The target is a BolA family transcriptional regulator from Rhodobiaceae bacterium, possibly shown here as a single domain. The binder is a minibinder of 63 residues.

Target sequence: MGRRERIISLLEKKFSDSFIEVSDDSHLHADHNPDAKLGGTHFSIKIVSKVFKGKSRIEKHRMVNNILDNEFKNGLHALSLILSEDE

Starting binder sequence: NEFEEIDDDEIIDLYQAAKRYVIKKYGPSAAYEAVNRFLIDGDDEELLKILIKILEEAEKELQ

A model of the two together, with the target as the first chain:
Amino acid sequence: MGRRERIISLLEKKFSDSFIEVSDDSHLHADHNPDAKLGGTHFSIKIVSKVFKGKSRIEKHRMVNNILDNEFKNGLHALSLILSEDE
Amino acid sequence: NEFEEIDDDEIIDLYQAAKRYVIKKYGPSAAYEAVNRFLIDGDDEELLKILIKILEEAEKELQ
């Protein structure tokens, strides 16, 4: 299972019945980061979920980063996040 | 109170900038230990202090 698919699976456990979009953006960073040439280092994630109701923006970021903590330990570098309770 | 002068959007922007710098300079494992861990485990004041320290180092390198 690749990292993109693993990220989707991990997020779906917390954000069931939610809109989740995950894109591997590593190629956009390959000129500035040699590890990005192999893929799997930079991801854009959009989540629209009622789970975010009442949470501040930094709390939403903390939540997603916490879910993906093991990925950061194993080669994930950075996330670009769009997190909202409604579109 | 120093934290009340910086909102969430500014903290997130500083976080992303500091992380980019540490990855480039010291590698992703260093960024995890020095930056990610404070987002996950730390309070917002501790996070802000470390982000400012990192970005002050980055600014010195531009000279």

The target site was built largely from helical residues: Arg57, Ile58, His61, Arg62, Asn65, Asn66, Asp69, Phe72 and Lys73. Strand residues His42, Ala78 and Leu79 and loop residues His32, Ser56 and His77 completed it. It therefore offered a mixture of positive charge, a few greasy or aromatic surfaces, and one acidic residue, Asp69.

The starting binder met this site mainly with its first two helices. On helix 1, Asp8 hydrogen-bonded to Ser56 and to the backbone of Arg57 and Ile58, Asp9 formed a salt bridge with Arg57, and Ile11 and Ile12 lay against Ile58. Further along, Lys19 hydrogen-bonded to the backbone of His77, and Ile23 rested on the His77 side chain. On helix 2, Pro28 also touched His77, Tyr32 reached Asp69, Phe72 and Lys73, Asn36 covered Phe72, and Leu39 and Ile40 lay along Ile58, Asn65, Asn66 and Asp69. On helix 3, Asp44 paired with Arg62.

Everything below about structure and binding was computed from models; none of it has been tested in the laboratory. Each step was compared with the running best, meaning the best design found up to that point.

Step 1 was I11L, on helix 1. Next to the starting design, the I11L variant was predicted to bind the target better, and it became the running best. Ile11 had packed against the target's Ile58, and Leu11 did the same. Both side chains are greasy and equal in size, so the contacts alone do not explain the gain; leucine's different branching may have suited the spot better.

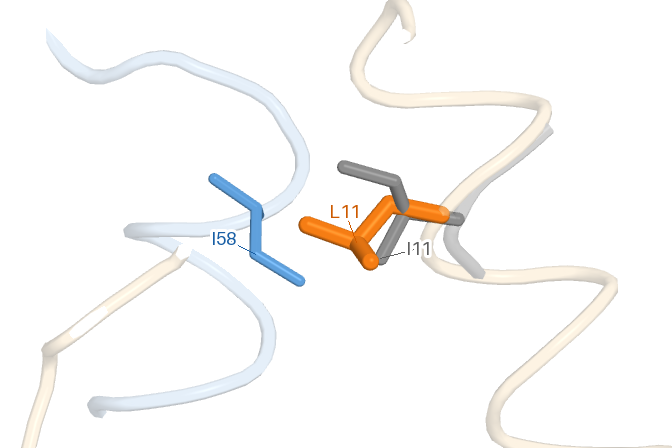
Close-up of I11L, with the old side chain in gray, the new one in orange and the target's Ile58 in blue. Dashes in these pictures mark polar contacts in a single prediction; some don't hold up in repeat predictions, and the text doesn't count them.

Step 2 combined two helix 2 substitutions, N36S/I40V. After N36S/I40V, the predicted affinity for the target was lower, so neither was kept. Asn36 had covered the target's Phe72, whereas Ser36 only grazed it. Ile40 had touched Asn66 and Asp69, and Val40 kept only Asn66. Both new side chains were smaller, and the lost coverage probably mattered, though the pair cannot show which change cost more.

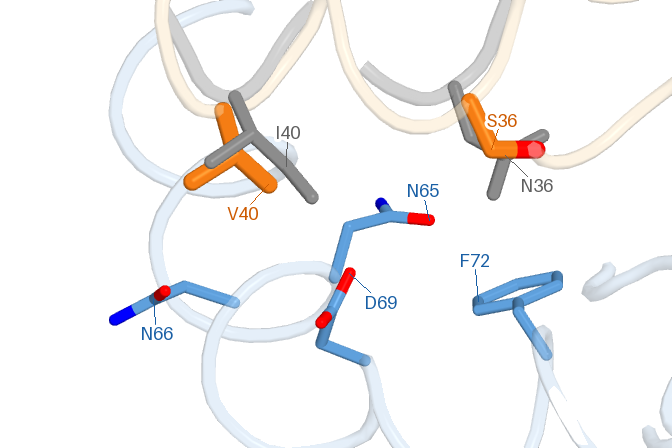
Close-up of N36S/I40V with the target's Asn65, Asn66, Asp69 and Phe72.

Step 3 was I23F, near the end of helix 1. Think of I23F as a predicted downgrade to binding; the running best stayed as it was. Ile23 had rested on the target's His77, and Phe23 still did. The model even gained a hydrogen bond from the binder's Gly42 backbone to Arg62. The contacts therefore do not account for the loss, although the bulkier ring may have fitted less comfortably.

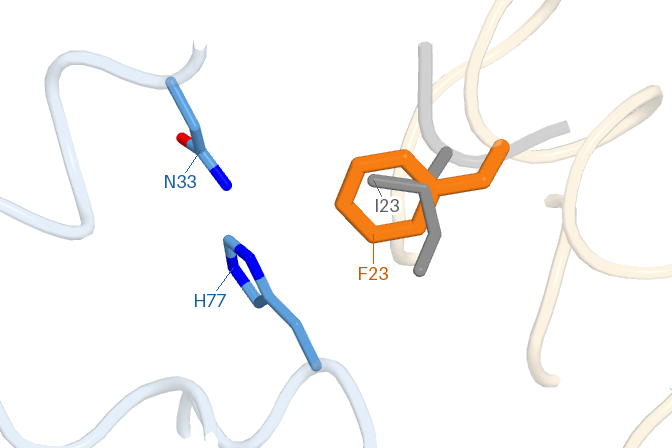
Close-up of I23F with the target's Asn33 and His77.

Step 4 joined L11M on helix 1 with I40M on helix 2. Next to the running best, the L11M/I40M variant was predicted to bind worse, and it was set aside. Met11 still lay against Ile58, as Leu11 had. Met40 kept Asn66 and Asp69 and added Asn65, so contact was not visibly lost. One possible reason is that methionine is more flexible and pays more to be held in place, but the two substitutions were not separated.

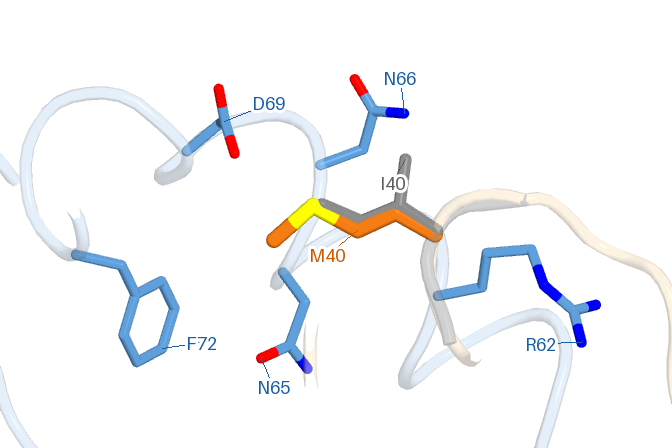
Close-up of I40M with the target's Arg62, Asn65, Asn66, Asp69 and Phe72.

Step 5 was P28L, at the start of helix 2. After P28L, the predicted affinity was lower, and proline was retained. Pro28 had touched the target's His77; Leu28 touched both His77 and Gly75. More contact did not bring better predicted binding here. Proline's rigidity may have been worth more than the extra reach.

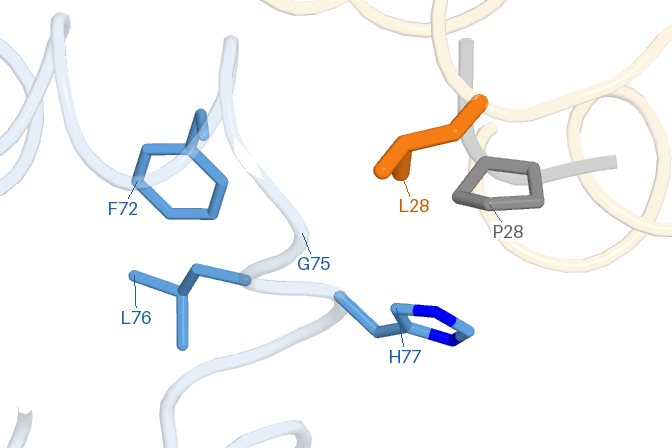
Close-up of P28L with the target's Phe72, Gly75, Leu76 and His77.

Step 6 was Y32E, in the middle of helix 2. Think of Y32E as a large predicted downgrade to binding; the running best was unchanged. Tyr32 had hydrogen-bonded to Asp69 and packed against Asp69, Phe72 and Lys73. With Glu32, the modeling no longer settled on a reliable placement, so no new contacts can be described. Glutamate lacks the aromatic ring and brings a negative charge close to Asp69, which probably outweighed any attraction to Lys73.

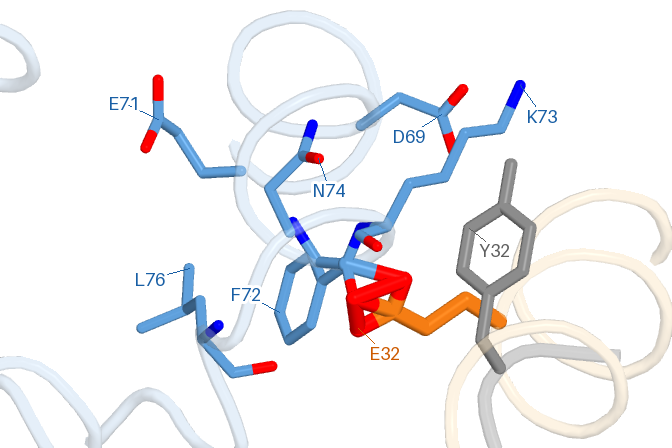
Close-up of Y32E with the target's Asp69, Glu71, Phe72, Lys73, Asn74 and Leu76.

Step 7 combined Y15M on helix 1 with L47I on helix 3. Next to the running best, the Y15M/L47I variant was predicted to bind far worse, and it was dropped. Tyr15 had only brushed the target's Asn65, and Leu47 had no lasting contact with the target. The variant gave no dependable bound arrangement. Such small direct roles do not explain so large a loss; the substitutions may have disturbed the binder itself, but this step cannot show that.

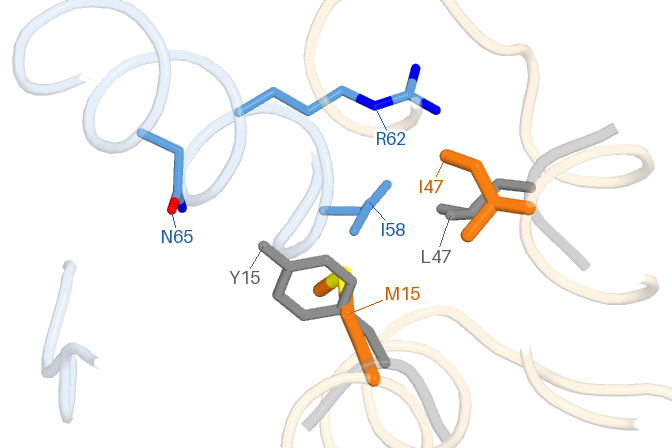
Close-up of Y15M/L47I with the target's Ile58, Arg62 and Asn65.

Step 8 was L11Q, back on helix 1. After L11Q, the predicted affinity was far lower, and Leu11 stayed. Leu11 had packed against the target's Ile58, and with Gln11 the model could not place the binder with any certainty. Glutamine is polar, so it was probably a poor partner for a greasy isoleucine.

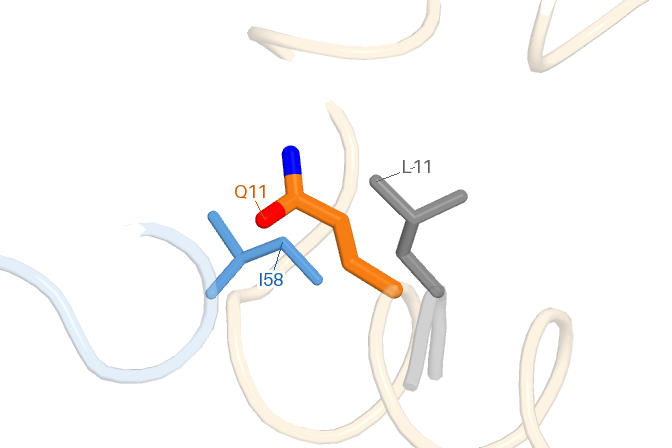
Close-up of L11Q with the target's Ile58.

Step 9 was P28Y, returning to the start of helix 2. Think of P28Y as a predicted downgrade to binding; proline again remained. Pro28 had touched only His77. Tyr28 kept that contact, packed against Asn33, and hydrogen-bonded to Asn33 and His42. At the same time, the binder's Ile23 lost its contact with His77, and Asn36 lost its contact with Phe72. The larger side chain seems to have gained its own contacts at its neighbors' expense.

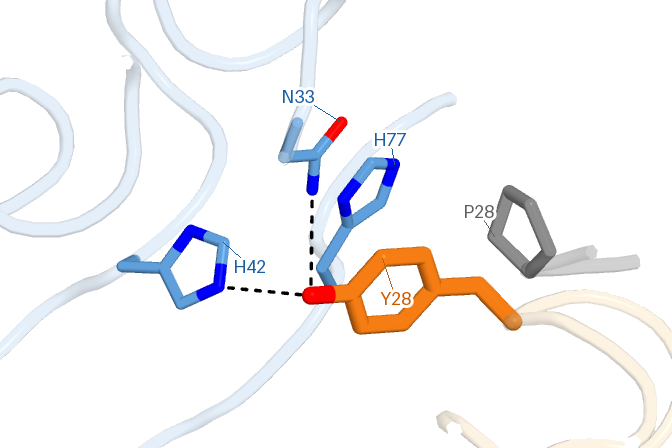
Close-up of P28Y with the target's Asn33, His42 and His77.

Step 10 placed two substitutions on helix 2, P28Q/Y32R. Next to the running best, the P28Q/Y32R variant was predicted to bind far worse, and neither change was kept. Pro28 had touched His77, while Tyr32 had held Asp69, Phe72 and Lys73. The variant had no trustworthy pose from which to read new contacts. Arginine could in principle attract Asp69, but it lacks tyrosine's ring and would sit near the positive Lys73. The effect of Gln28 cannot be separated from it.

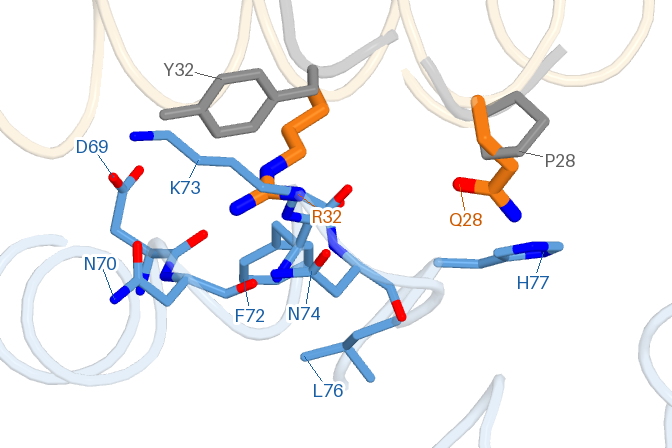
Close-up of P28Q/Y32R, laid onto the earlier design's pose, with the target's Asp69, Asn70, Phe72, Lys73, Asn74, Leu76 and His77.

Step 11 combined D9Q on helix 1 with Y32F on helix 2. After D9Q/Y32F, the predicted affinity was far lower, and the running best stood. Asp9 had formed a salt bridge with the target's Arg57, and Tyr32 had hydrogen-bonded to Asp69 as well as packing nearby. Gln9 has no charge to pair with Arg57, and Phe32 keeps the ring but has no hydroxyl. Losing both polar links may explain the unsettled model, though their shares are unknown.

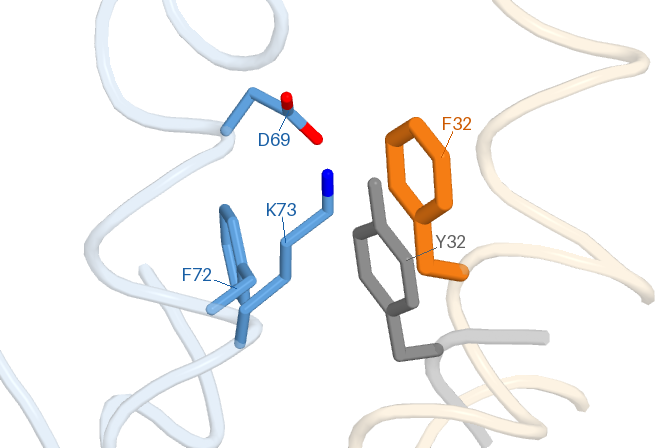
Close-up of Y32F with the target's Asp69, Phe72 and Lys73.

Step 12 changed two nearby helix 1 positions, D9P/L11N. Think of D9P/L11N as a large predicted downgrade to binding; both original residues stayed. Asp9 had paired with Arg57, and Leu11 had packed against Ile58. The variant again lacked a convincing bound model. Proline removes the charge and tends to disrupt helices, while asparagine is polar where leucine was greasy. Either could have done harm, and the step does not divide the blame.

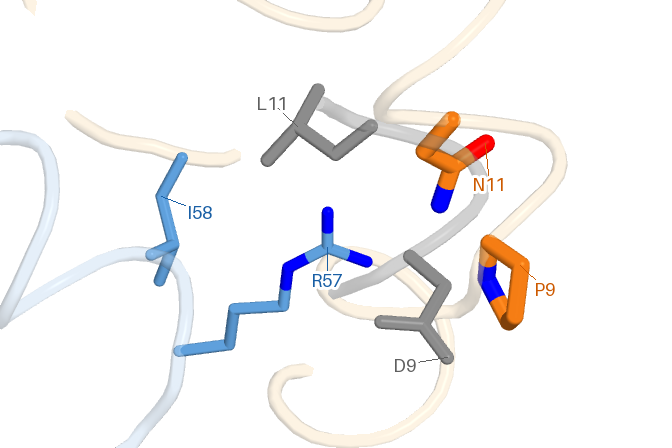
Close-up of D9P/L11N, laid onto the earlier design's pose, with the target's Arg57 and Ile58.

Step 13 changed both ends of helix 1's contact surface, D8S/I23L. Next to the running best, the D8S/I23L variant was predicted to bind better, and it became the new running best. Asp8 had hydrogen-bonded to Ser56 and to the backbone of Arg57 and Ile58. Ser8 kept the backbone bonds and the packing on Ile58 but gave up the bond to Ser56. Leu23 rested on His77 just as Ile23 had. The listed contacts do not explain the improvement, and the credit cannot be assigned to either substitution.

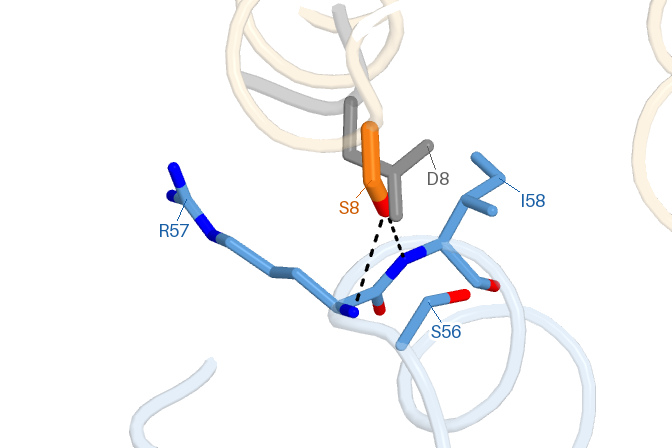
Close-up of D8S with the target's Ser56, Arg57 and Ile58.

Step 14 introduced two histidines, K24H on helix 1 and N36H on helix 2. After K24H/N36H, the predicted affinity was higher, and both were carried forward. Lys24 had only skimmed the target's His32, and His24 did no more. Asn36 had covered Phe72; His36 also covered Asn65 and hydrogen-bonded to Asp69. An aromatic ring that can also hydrogen-bond plausibly suits this mixed patch, although K24H was not tested separately.

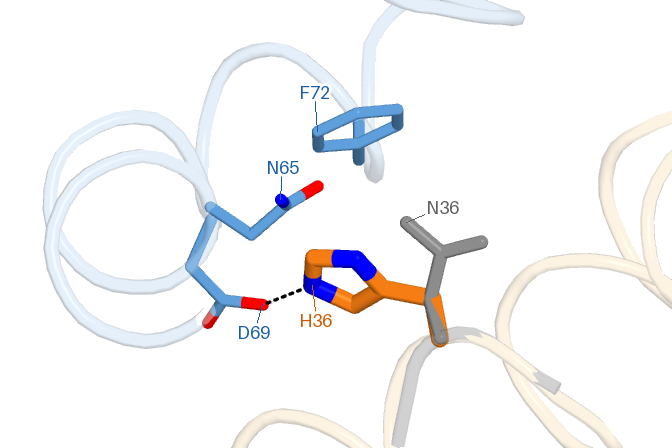
Close-up of N36H with the target's Asn65, Asp69 and Phe72.

Step 15 combined Q16E on helix 1 with H36Y on helix 2. Think of Q16E/H36Y as a large predicted downgrade to binding; His36 stayed. Gln16 had lightly touched His61 and Leu79, and Glu16 did the same. His36 had packed against Asn65 and Phe72 and hydrogen-bonded to Asp69. Tyr36 packed against all three and hydrogen-bonded to the backbone of Asn65, but no longer to Asp69. Lys19 also lost its bond to the backbone of His77. These losses may have contributed, but they seem too modest to explain the whole drop.

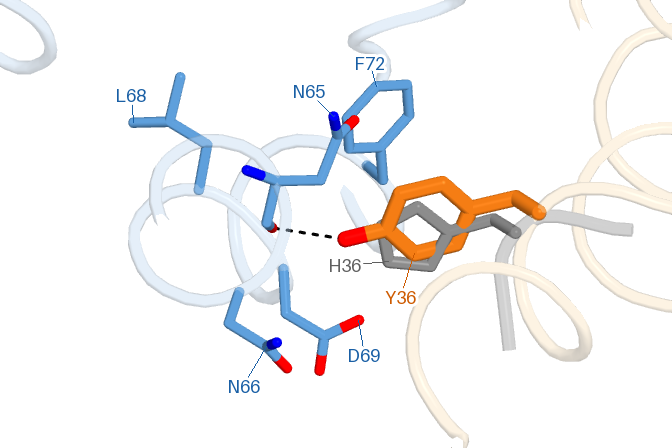
Close-up of H36Y with the target's Asn65, Asn66, Leu68, Asp69 and Phe72.

Step 16 combined K19Y on helix 1 with L62A near the end of helix 3. Next to the running best, the K19Y/L62A variant was predicted to bind about equally well, so the running best was not replaced. Lys19 had hydrogen-bonded to the backbone of His77. Tyr19 kept that bond and added packing on His77 and Ala78. Residue 62 had no lasting target contact before or after. The added packing brought no clear predicted benefit.

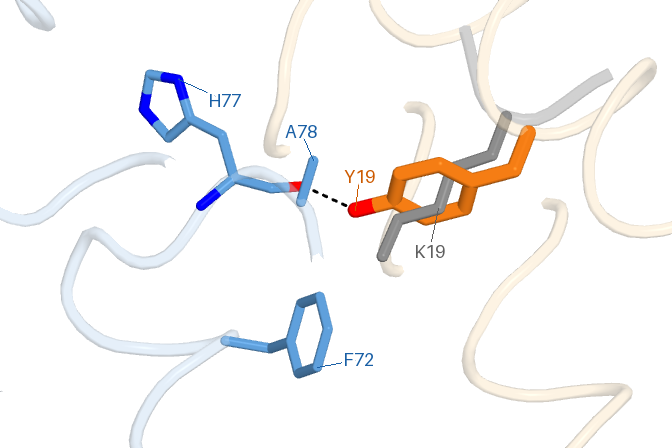
Close-up of K19Y with the target's Phe72, His77 and Ala78.

Step 17 combined L14M with K19Y, both on helix 1. After L14M/K19Y, the predicted affinity was about the same, and the running best again stayed in place. Position 14 had no lasting contact with the target in either form. Tyr19 made the same bond and packing as in the previous step, and Ser8 regained a hydrogen bond to Ser56. Here too, extra contacts did not translate into a clear predicted gain.

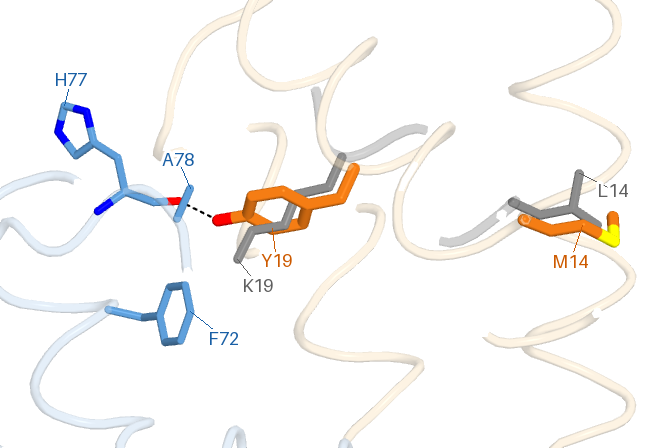
Close-up of K19Y/L14M with the target's Phe72, His77 and Ala78.

The overall best was therefore the design from step 14. It carried D8S, I11L, I23L, K24H and N36H, and was predicted to bind far better than the starting design.

Final binder sequence: NEFEEIDSDELIDLYQAAKRYVLHKYGPSAAYEAVHRFLIDGDDEELLKILIKILEEAEKELQ

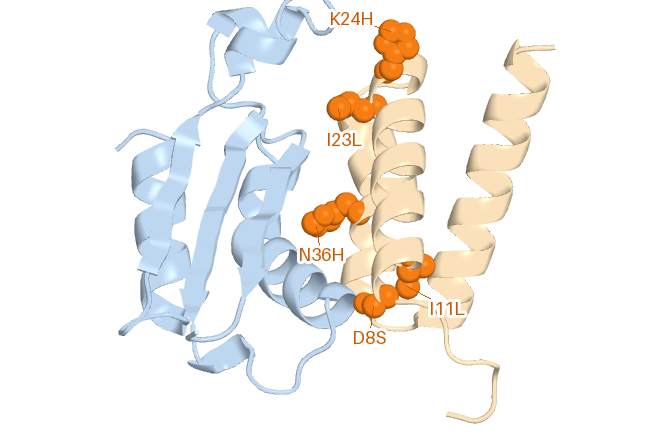
The whole final complex, with the target in pale blue, the binder in pale orange and the side chains that differ from the start shown as orange spheres.

Taken together, the predictions favor a binder that matches each part of this mixed surface. Against Ile58, position 11 should be greasy: leucine did better than isoleucine, glutamine did far worse, and methionine and asparagine appeared only in losing pairs. Position 9 looks best kept acidic to pair with Arg57, though both replacements came alongside other changes. Position 8 can be serine, which still reaches the backbone of Arg57 and Ile58.

The middle of helix 2 appears most demanding. Tyrosine at position 32 offers both a ring and a hydrogen bond beside Asp69, Phe72 and Lys73, and every replacement tried was far worse, although only glutamate was tested alone. Histidine at position 36 looks favorable for Phe72, Asn65 and Asp69, while serine and tyrosine there came in losing pairs. Isoleucine at position 40 is the safest choice on the same partial evidence.

Around His77, the predictions favor compact side chains: proline at position 28, and leucine rather than phenylalanine at position 23, with the leucine result shared with D8S. Position 19 tolerates lysine or tyrosine. What to avoid is polarity against Ile58, loss of the tyrosine at position 32, and bulk added near His77 merely to collect more contacts.